# Side-chain changes in a minibinder for a universal stress protein

The target is a universal stress protein from an Anaerolineales bacterium.

Target sequence: MFAHLLVPLDGSPFAEVALKAAVDLADKYQSRLLLVYVVNVPHAASAFADEAHDQLLDHIRHRVFADALAYLEAKEIGLRQQGYRVASKLIEGQDVADTILEIAREELVDTIVMCTHGRSGIGRWVFGSVAEKVLRGAEIPLLLLRPESEGDA

Starting binder sequence: EITEEEAKEAIEDVLEVLDIDPENFKFFSNRKGRPEDDELPVFEADNGDKKYYFILFPNGYILVLVTR

This is the structural model for those sequences.
Amino acid sequence: MFAHLLVPLDGSPFAEVALKAAVDLADKYQSRLLLVYVVNVPHAASAFADEAHDQLLDHIRHRVFADALAYLEAKEIGLRQQGYRVASKLIEGQDVADTILEIAREELVDTIVMCTHGRSGIGRWVFGSVAEKVLRGAEIPLLLLRPESEGDA
Amino acid sequence: EITEEEAKEAIEDVLEVLDIDPENFKFFSNRKGRPEDDELPVFEADNGDKKYYFILFPNGYILVLVTR
Repeated sequence: MFAHLLVPLDGSPFAEVALKAAVDLADKYQSRLLLVYVVNVPHAASAFADEAHDQLLDHIRHRVFADALAYLEAKEIGLRQQGYRVASKLIEGQDVADTILEIAREELVDTIVMCTHGRSGIGRWVFGSVAEKVLRGAEIPLLLLRPESEGDA
Repeated sequence: EITEEEAKEAIEDVLEVLDIDPENFKFFSNRKGRPEDDELPVFEADNGDKKYYFILFPNGYILVLVTR
């Protein structure tokens, strides 16, 4: 357990908290890290389908992928420079949670590490839709954590 | 450091997501007499399809284990 950790990233501070926790585990257990960024790009087709509209959507899709790739590469490079065993995957998917679960199975991940969105109101854990779906669908260990400060929520 | 009551509150939120009746929730600790470590609270719950174990770490992390 804790030999091969999957960390879903989406550019949010919550995903970065999960990454920090996974890095701490890797220090203790010499874990391999797999960073997964699932991009969900809108495919809204207008009833007026024309070439200019299609070209704009393709340009936006390319830009979104480029931004996600740059983010993911920076994390991977930074962690490698610190001596961690890390790999990454950038995937386009319509269902983020199902994509995460599929990759975990394909890559023989033994633990998924995720952060909740924090606390809402009177100390409740707030799960985003991706975290809920992963929790319900996971067949491997799932490490759940929350932000250290309630003020961040 | 997390208290047992704080652990139960966290587990209830997780059980809600899993649609598990809180009455199917069981607490048990590590085995008796083991020297040092491994005194982490462990909770068990069952939704009729899967059995879950929840291991609570002192820093507030929850490890969710799934069995058939």

All structures and binding outcomes described here were computed, and none was measured.

## Pro41 to Ser

Changing binder Pro41 to Ser left predicted binding about the same. Neither side chain made lasting contact with the target from this position on the second strand. The starting design remained the reference, the best design so far and the basis for the next variant.

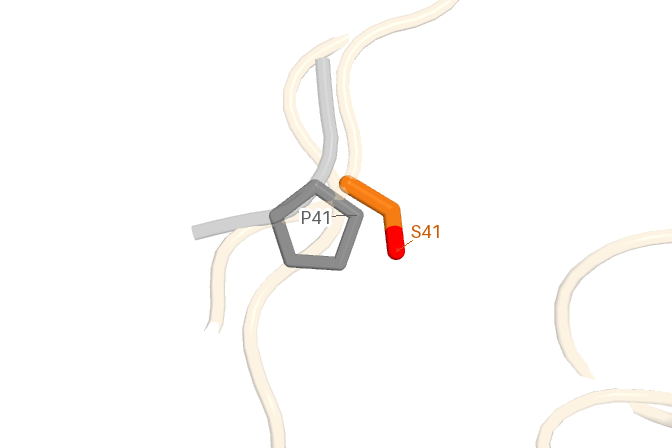
Pro41 to Ser, with the old side chain in gray and the new in orange; target residues, blue in the close-ups, are too distant to appear here. The close-ups each come from a single predicted structure, whose polar contacts are dashed; the text counts only contacts that most of the models share.

## Val64 to Phe and Val66 to Leu

With Val64 changed to Phe and Val66 to Leu, the design was expected to be a far weaker binder. Val64, on the binder's fourth strand, had lain against target Leu135 and Leu144 and formed a backbone hydrogen bond with target Leu142, while Val66 only grazed target Ala138. The variant could not be placed reliably on the target. The added bulk may have obstructed strand pairing, but neither change was tested alone, and both were dropped.

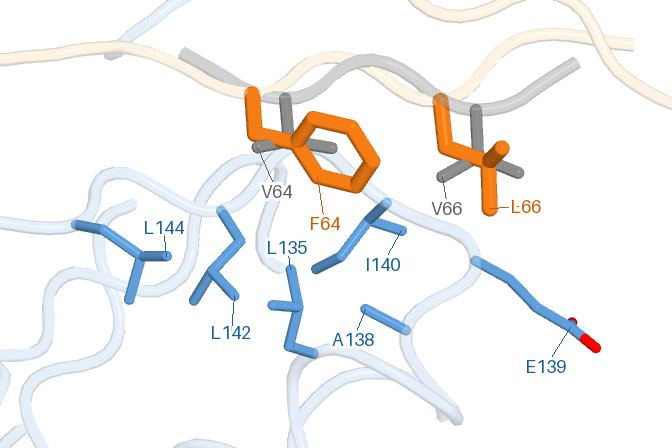
Val64 to Phe and Val66 to Leu, near target Leu135, Ala138, Leu142 and Leu144.

## Asp13 to Glu and Val64 to Ala

Predicted binding was much weaker after Asp13 became Glu and Val64 became Ala. From the binder's first helix, Asp13 had touched target Arg124 and Trp125, forming a salt bridge with the arginine and a hydrogen bond to the tryptophan's backbone. The longer Glu traded these for a salt bridge with target Arg146. Ala64 kept the backbone bond but lost contact with target Leu135 and Leu144. Either loss could have mattered, and the reference stood.

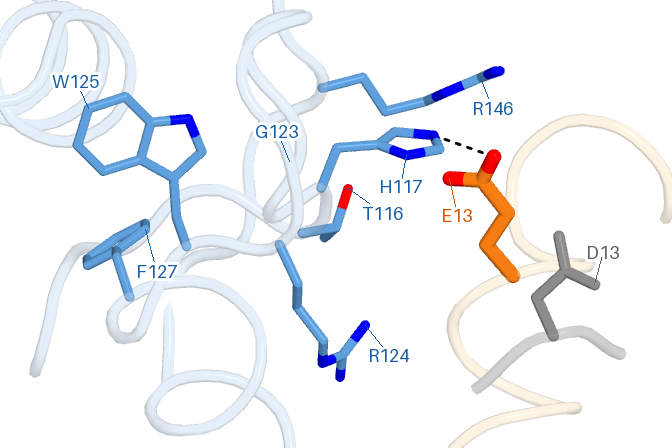
Asp13 to Glu, near target Arg124, Trp125 and Arg146.

## Tyr61 to Asn and Ile62 to Val

Changing Tyr61 to Asn and Ile62 to Val, both on the fourth strand, made predicted binding stronger. Tyr61 had rested against target Ala21, Leu143 and Leu145. Asn retained only Leu145 of these, but added a hydrogen bond to the backbone of target Arg146. Val62 preserved the contact with target Trp125 and the backbone bond to target Leu144, and now also packed against that leucine. The smaller residues may have seated the strand better, though their contributions were not separated. This variant became the reference.

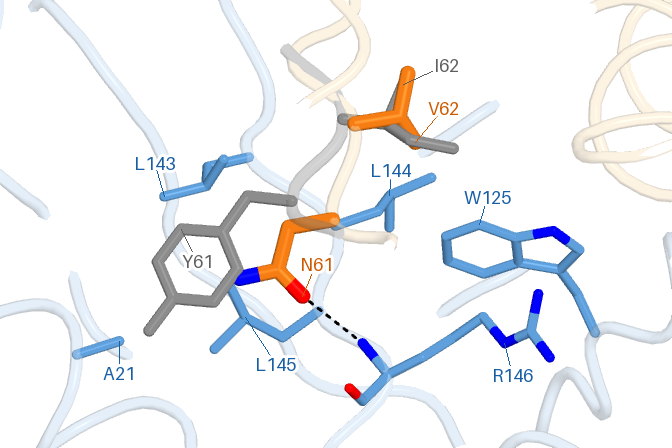
Tyr61 to Asn and Ile62 to Val, near target Ala21, Trp125 and Leu143 through Arg146.

## Ala10 to Leu and Val64 to Met

The combination of Ala10 to Leu and Val64 to Met was computed to be roughly neutral. Position 10, in the first helix, kept its backbone hydrogen bond to target Trp125. Met64 maintained strand pairing and touched target Leu142 as well as Leu135, while binder Val62 lost its packing against target Leu144. Methionine's flexibility may have let it fit despite its length. Neither change was kept.

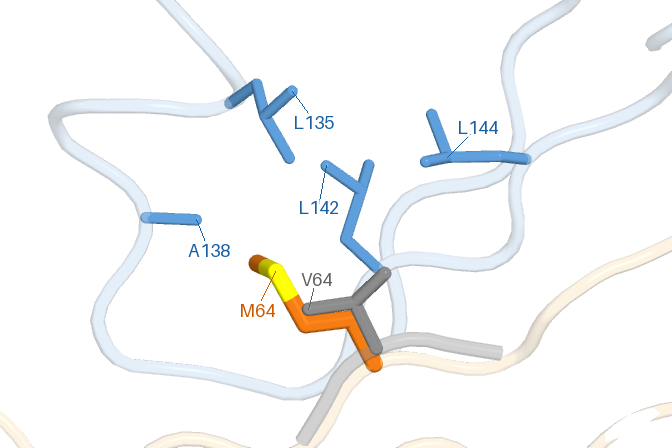
Val64 to Met, near target Leu135, Leu142 and Leu144.

## Glu9 to Gln and Ile11 to Trp

A variant with Glu9 changed to Gln and Ile11 to Trp was far less likely to bind, by the model. Trp11 touched target Trp125, as Ile had, but position 9 lost its backbone hydrogen bond to target Gly123. Binder Ala10 and Asp13 also lost their hydrogen bonds to target Trp125. The bulky indole may have displaced the helix from this target loop, although Gln9 could have contributed. The pair was discarded.

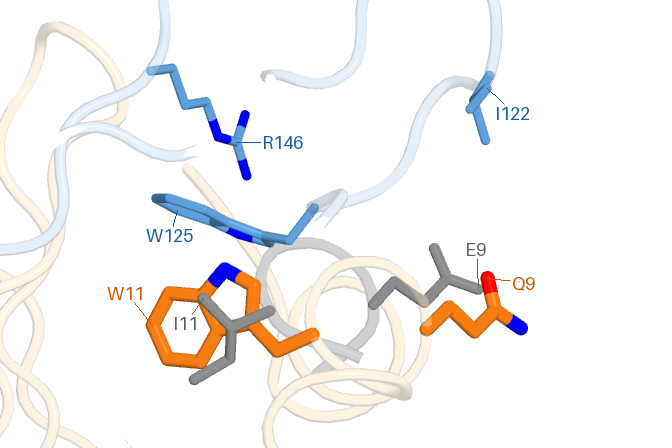
Glu9 to Gln and Ile11 to Trp, near target Ile122, Trp125 and Arg146.

## Asn61 to Thr

Asn61 to Thr made little difference to predicted binding. Thr touched target Leu143 in place of Leu145 and gave up the hydrogen bond to the backbone of target Arg146, suggesting that this bond was dispensable. The reference kept Asn.

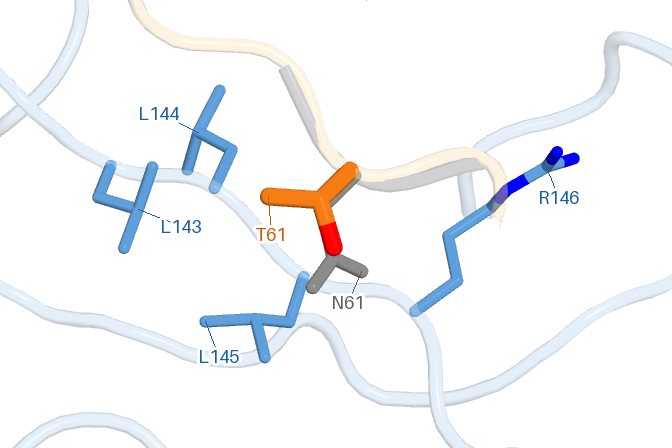
Asn61 to Thr, beside target Leu143 through Arg146.

## Ala10 to Glu and Val17 to Ile

Changing Ala10 to Glu and Val17 to Ile produced a design expected to bind about as well as the reference. Glu10 added a salt bridge and a backbone hydrogen bond with target Arg146, without evident benefit. Further along the helix, Ile17 reproduced valine's contacts with target Phe127, Glu132, Leu135 and Arg136. Neither change was carried forward.

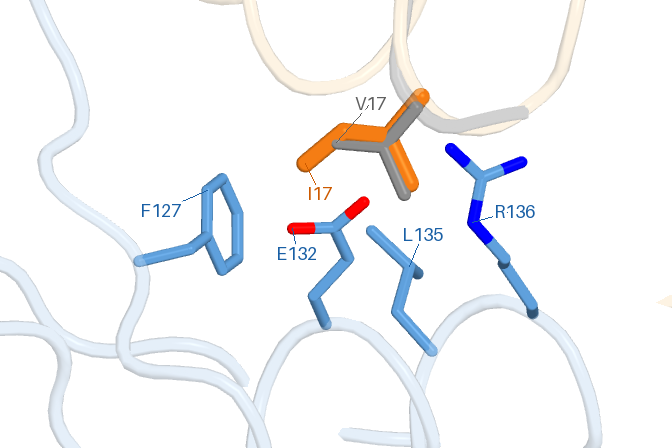
Val17 to Ile, near target Phe127, Glu132, Leu135 and Arg136.

## Glu12 to Ala and Val66 to Pro

Together, Glu12 to Ala and Val66 to Pro were computed to be favorable. Helix position 12 only brushed target Gly123 before and after. Pro66 kept valine's contact with target Glu139 and also reached Ile140. Its rigid ring may have suited the end of the strand, beside this target loop, but the removal of the charge at position 12 could also have helped. Both changes entered the reference.

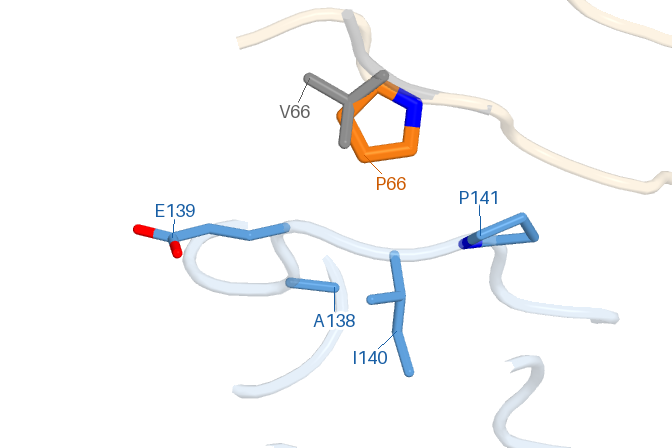
Val66 to Pro, beside target Ala138 through Pro141.

## Val17 to Ile

Made alone in the new reference, Val17 to Ile left predicted binding essentially unchanged. Ile again met target Phe127, Glu132, Leu135 and Arg136 and preserved the backbone hydrogen bond to Arg136. The site apparently had room for an extra methylene but gained nothing from it, so Val stayed.

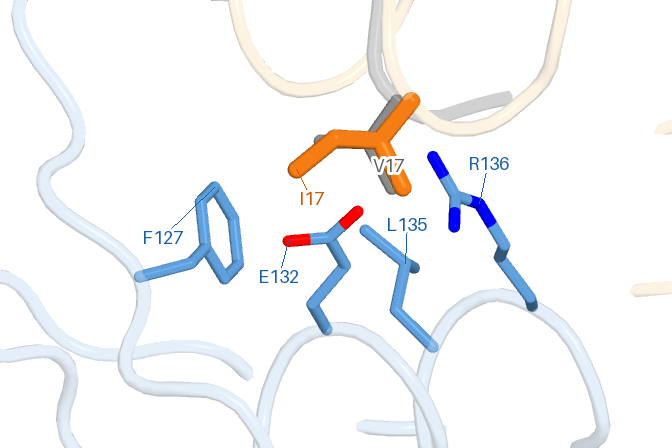
Val17 to Ile, against target Phe127, Glu132, Leu135 and Arg136.

## Val17 to Lys and Pro66 to Phe

When Val17 became Lys and Pro66 became Phe, predicted binding was far weaker. Lys17 formed a salt bridge with target Glu132 but no longer packed against target Leu135 or Arg136. Phe66 added contact with target Ala138, while binder Ile11 and Val62 lost packing against target Trp125 and Leu144, respectively. A charge on a largely nonpolar patch, or a large ring at the strand's end, may have disturbed the fit. The reference was retained.

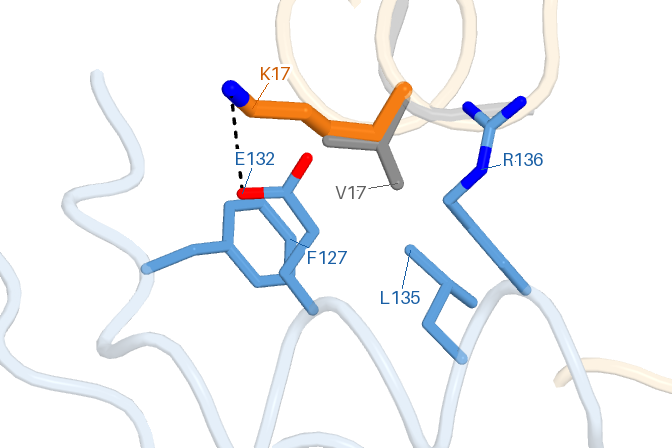
Val17 to Lys, near target Phe127, Glu132, Leu135 and Arg136.

## Glu9 to Arg

The charge reversal Glu9 to Arg was computed to be about neutral. Both residues bonded to target Gly123 through the backbone, which probably explains why the side chain mattered little. Glu remained in the reference.

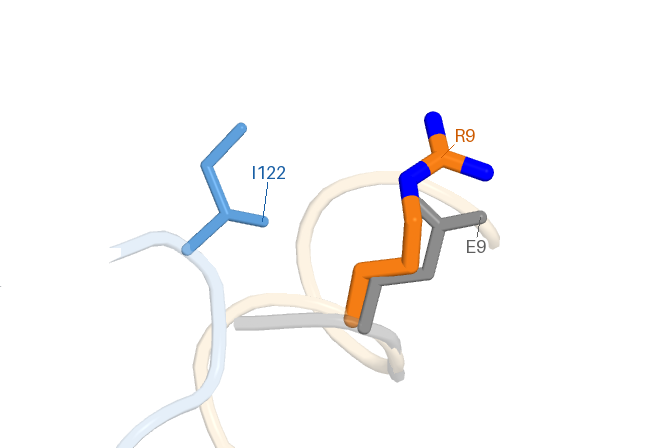
Glu9 to Arg, near target Ile122.

## Val14 to Ser and Val62 to Ala

Changing Val14 to Ser and Val62 to Ala gave a design expected to be a weaker binder. From the helix, Val14 had packed against target Trp125, Phe127 and Leu144, whereas Ser only skimmed Leu135 and Leu144. Ala62 kept its backbone bond but lost side-chain contact with target Trp125 and Leu144. The smaller residues probably left this hydrophobic cluster underfilled, and both valines were kept.

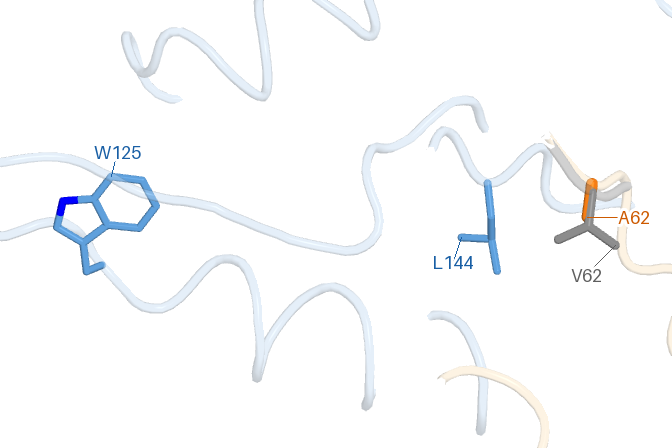
Val62 to Ala, near target Trp125 and Leu144.

## Ala10 to Lys and Val62 to Tyr

Ala10 to Lys combined with Val62 to Tyr was computed to be unfavorable. The backbone hydrogen bond at position 10 moved from target Trp125 to Arg146. Tyr62 also met target Arg146, touching it and forming a hydrogen bond, but lost valine's packing against target Trp125 and Leu144. The ring may have been too large for valine's place, though the effect of Lys10 was not isolated. Neither change was adopted.

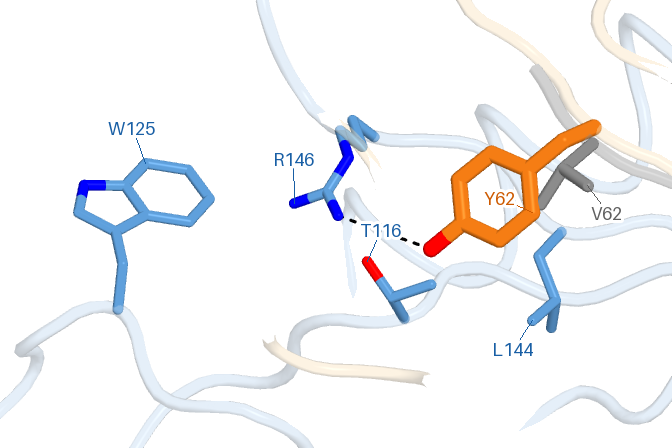
Val62 to Tyr, near target Trp125, Leu144 and Arg146.

## Leu18 to Phe and Val64 to Ile

By the model, changing Leu18 to Phe and Val64 to Ile made the design much less likely to bind. Both original residues had touched target Leu135, one from the helix and one from the strand. Phe18 still did, but Ile64 shifted to target Leu144, and binder Ile11, Phe57 and Val62 lost packing contacts. Enlarging both residues may have crowded the space around target Leu135. The reference stood.

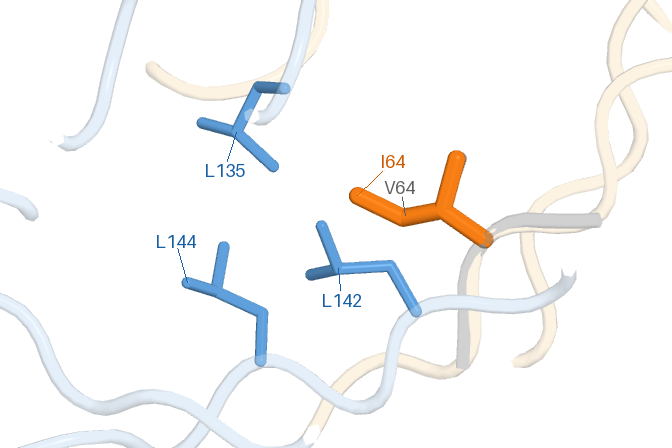
Val64 to Ile, near target Leu135, Leu142 and Leu144.

## Ala10 to Arg

With Ala10 changed to Arg alone, predicted binding was stronger. Arg kept the backbone hydrogen bond to target Trp125 and made no new contact itself. Elsewhere, binder Arg34 touched target Lys28 and hydrogen-bonded to its backbone, despite their like charges, and binder Ile11 lost contact with target Trp125. These contacts did not clearly explain the gain. The variant became the reference.

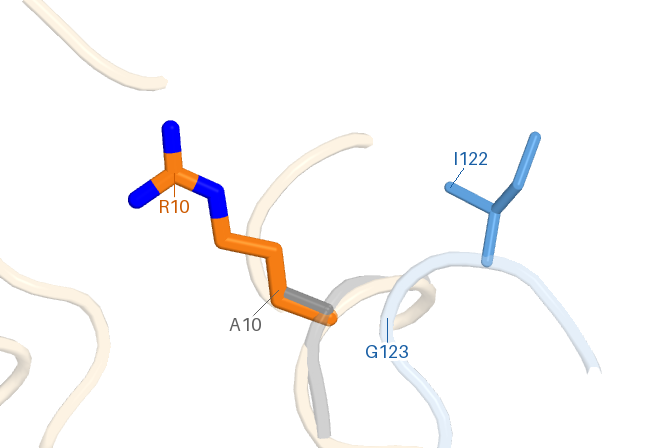
Ala10 to Arg, near target Ile122 and Gly123.

## The final design

The best design carried Arg10, Ala12, Asn61, Val62 and Pro66. It was expected to be a far stronger binder than the starting design, and its interface was predicted with confidence.

Final binder sequence: EITEEEAKERIADVLEVLDIDPENFKFFSNRKGRPEDDELPVFEADNGDKKYYFILFPNGNVLVLPTR

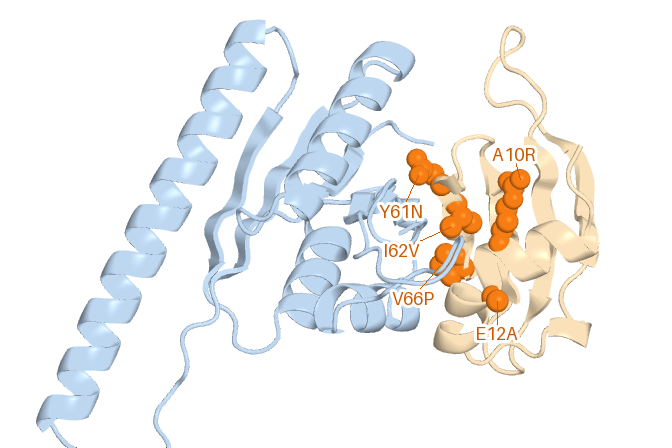
The final complex, with the target in pale blue, the binder in pale orange and side chains that differ from the start as orange spheres.

## What the target wants from a binder

The predictions favored a strand and a helix sharing one hydrophobic surface. On the strand, binder Val62 and Val64 paired through their backbones with target Leu144 and Leu142, while binder Leu63 covered target Met1, Phe2, Pro141 and Leu143. Val suited both pairing positions, and Met was tolerated at 64. Asn or Thr served at 61, and Pro at 66 belonged to a favorable pair of changes.

On the helix, the predictions favored Val14, Val or Ile at 17, and Leu18, which together covered target Trp125, Phe127 and Leu135. The short Asp13 side chain bonded to the backbone of target Trp125. Position 10 accepted varied side chains, with Arg preferred for unclear reasons.

The combinations to avoid were those that put aromatic rings at binder positions 11, 18, 62, 64 or 66, shrank the valines at 14, 62 or 64, lengthened Asp13, or placed Lys at 17. Each of these changes was made alongside another, so its individual cost remained uncertain. Across the variants, new salt bridges did not make up for lost hydrophobic packing in predicted binding.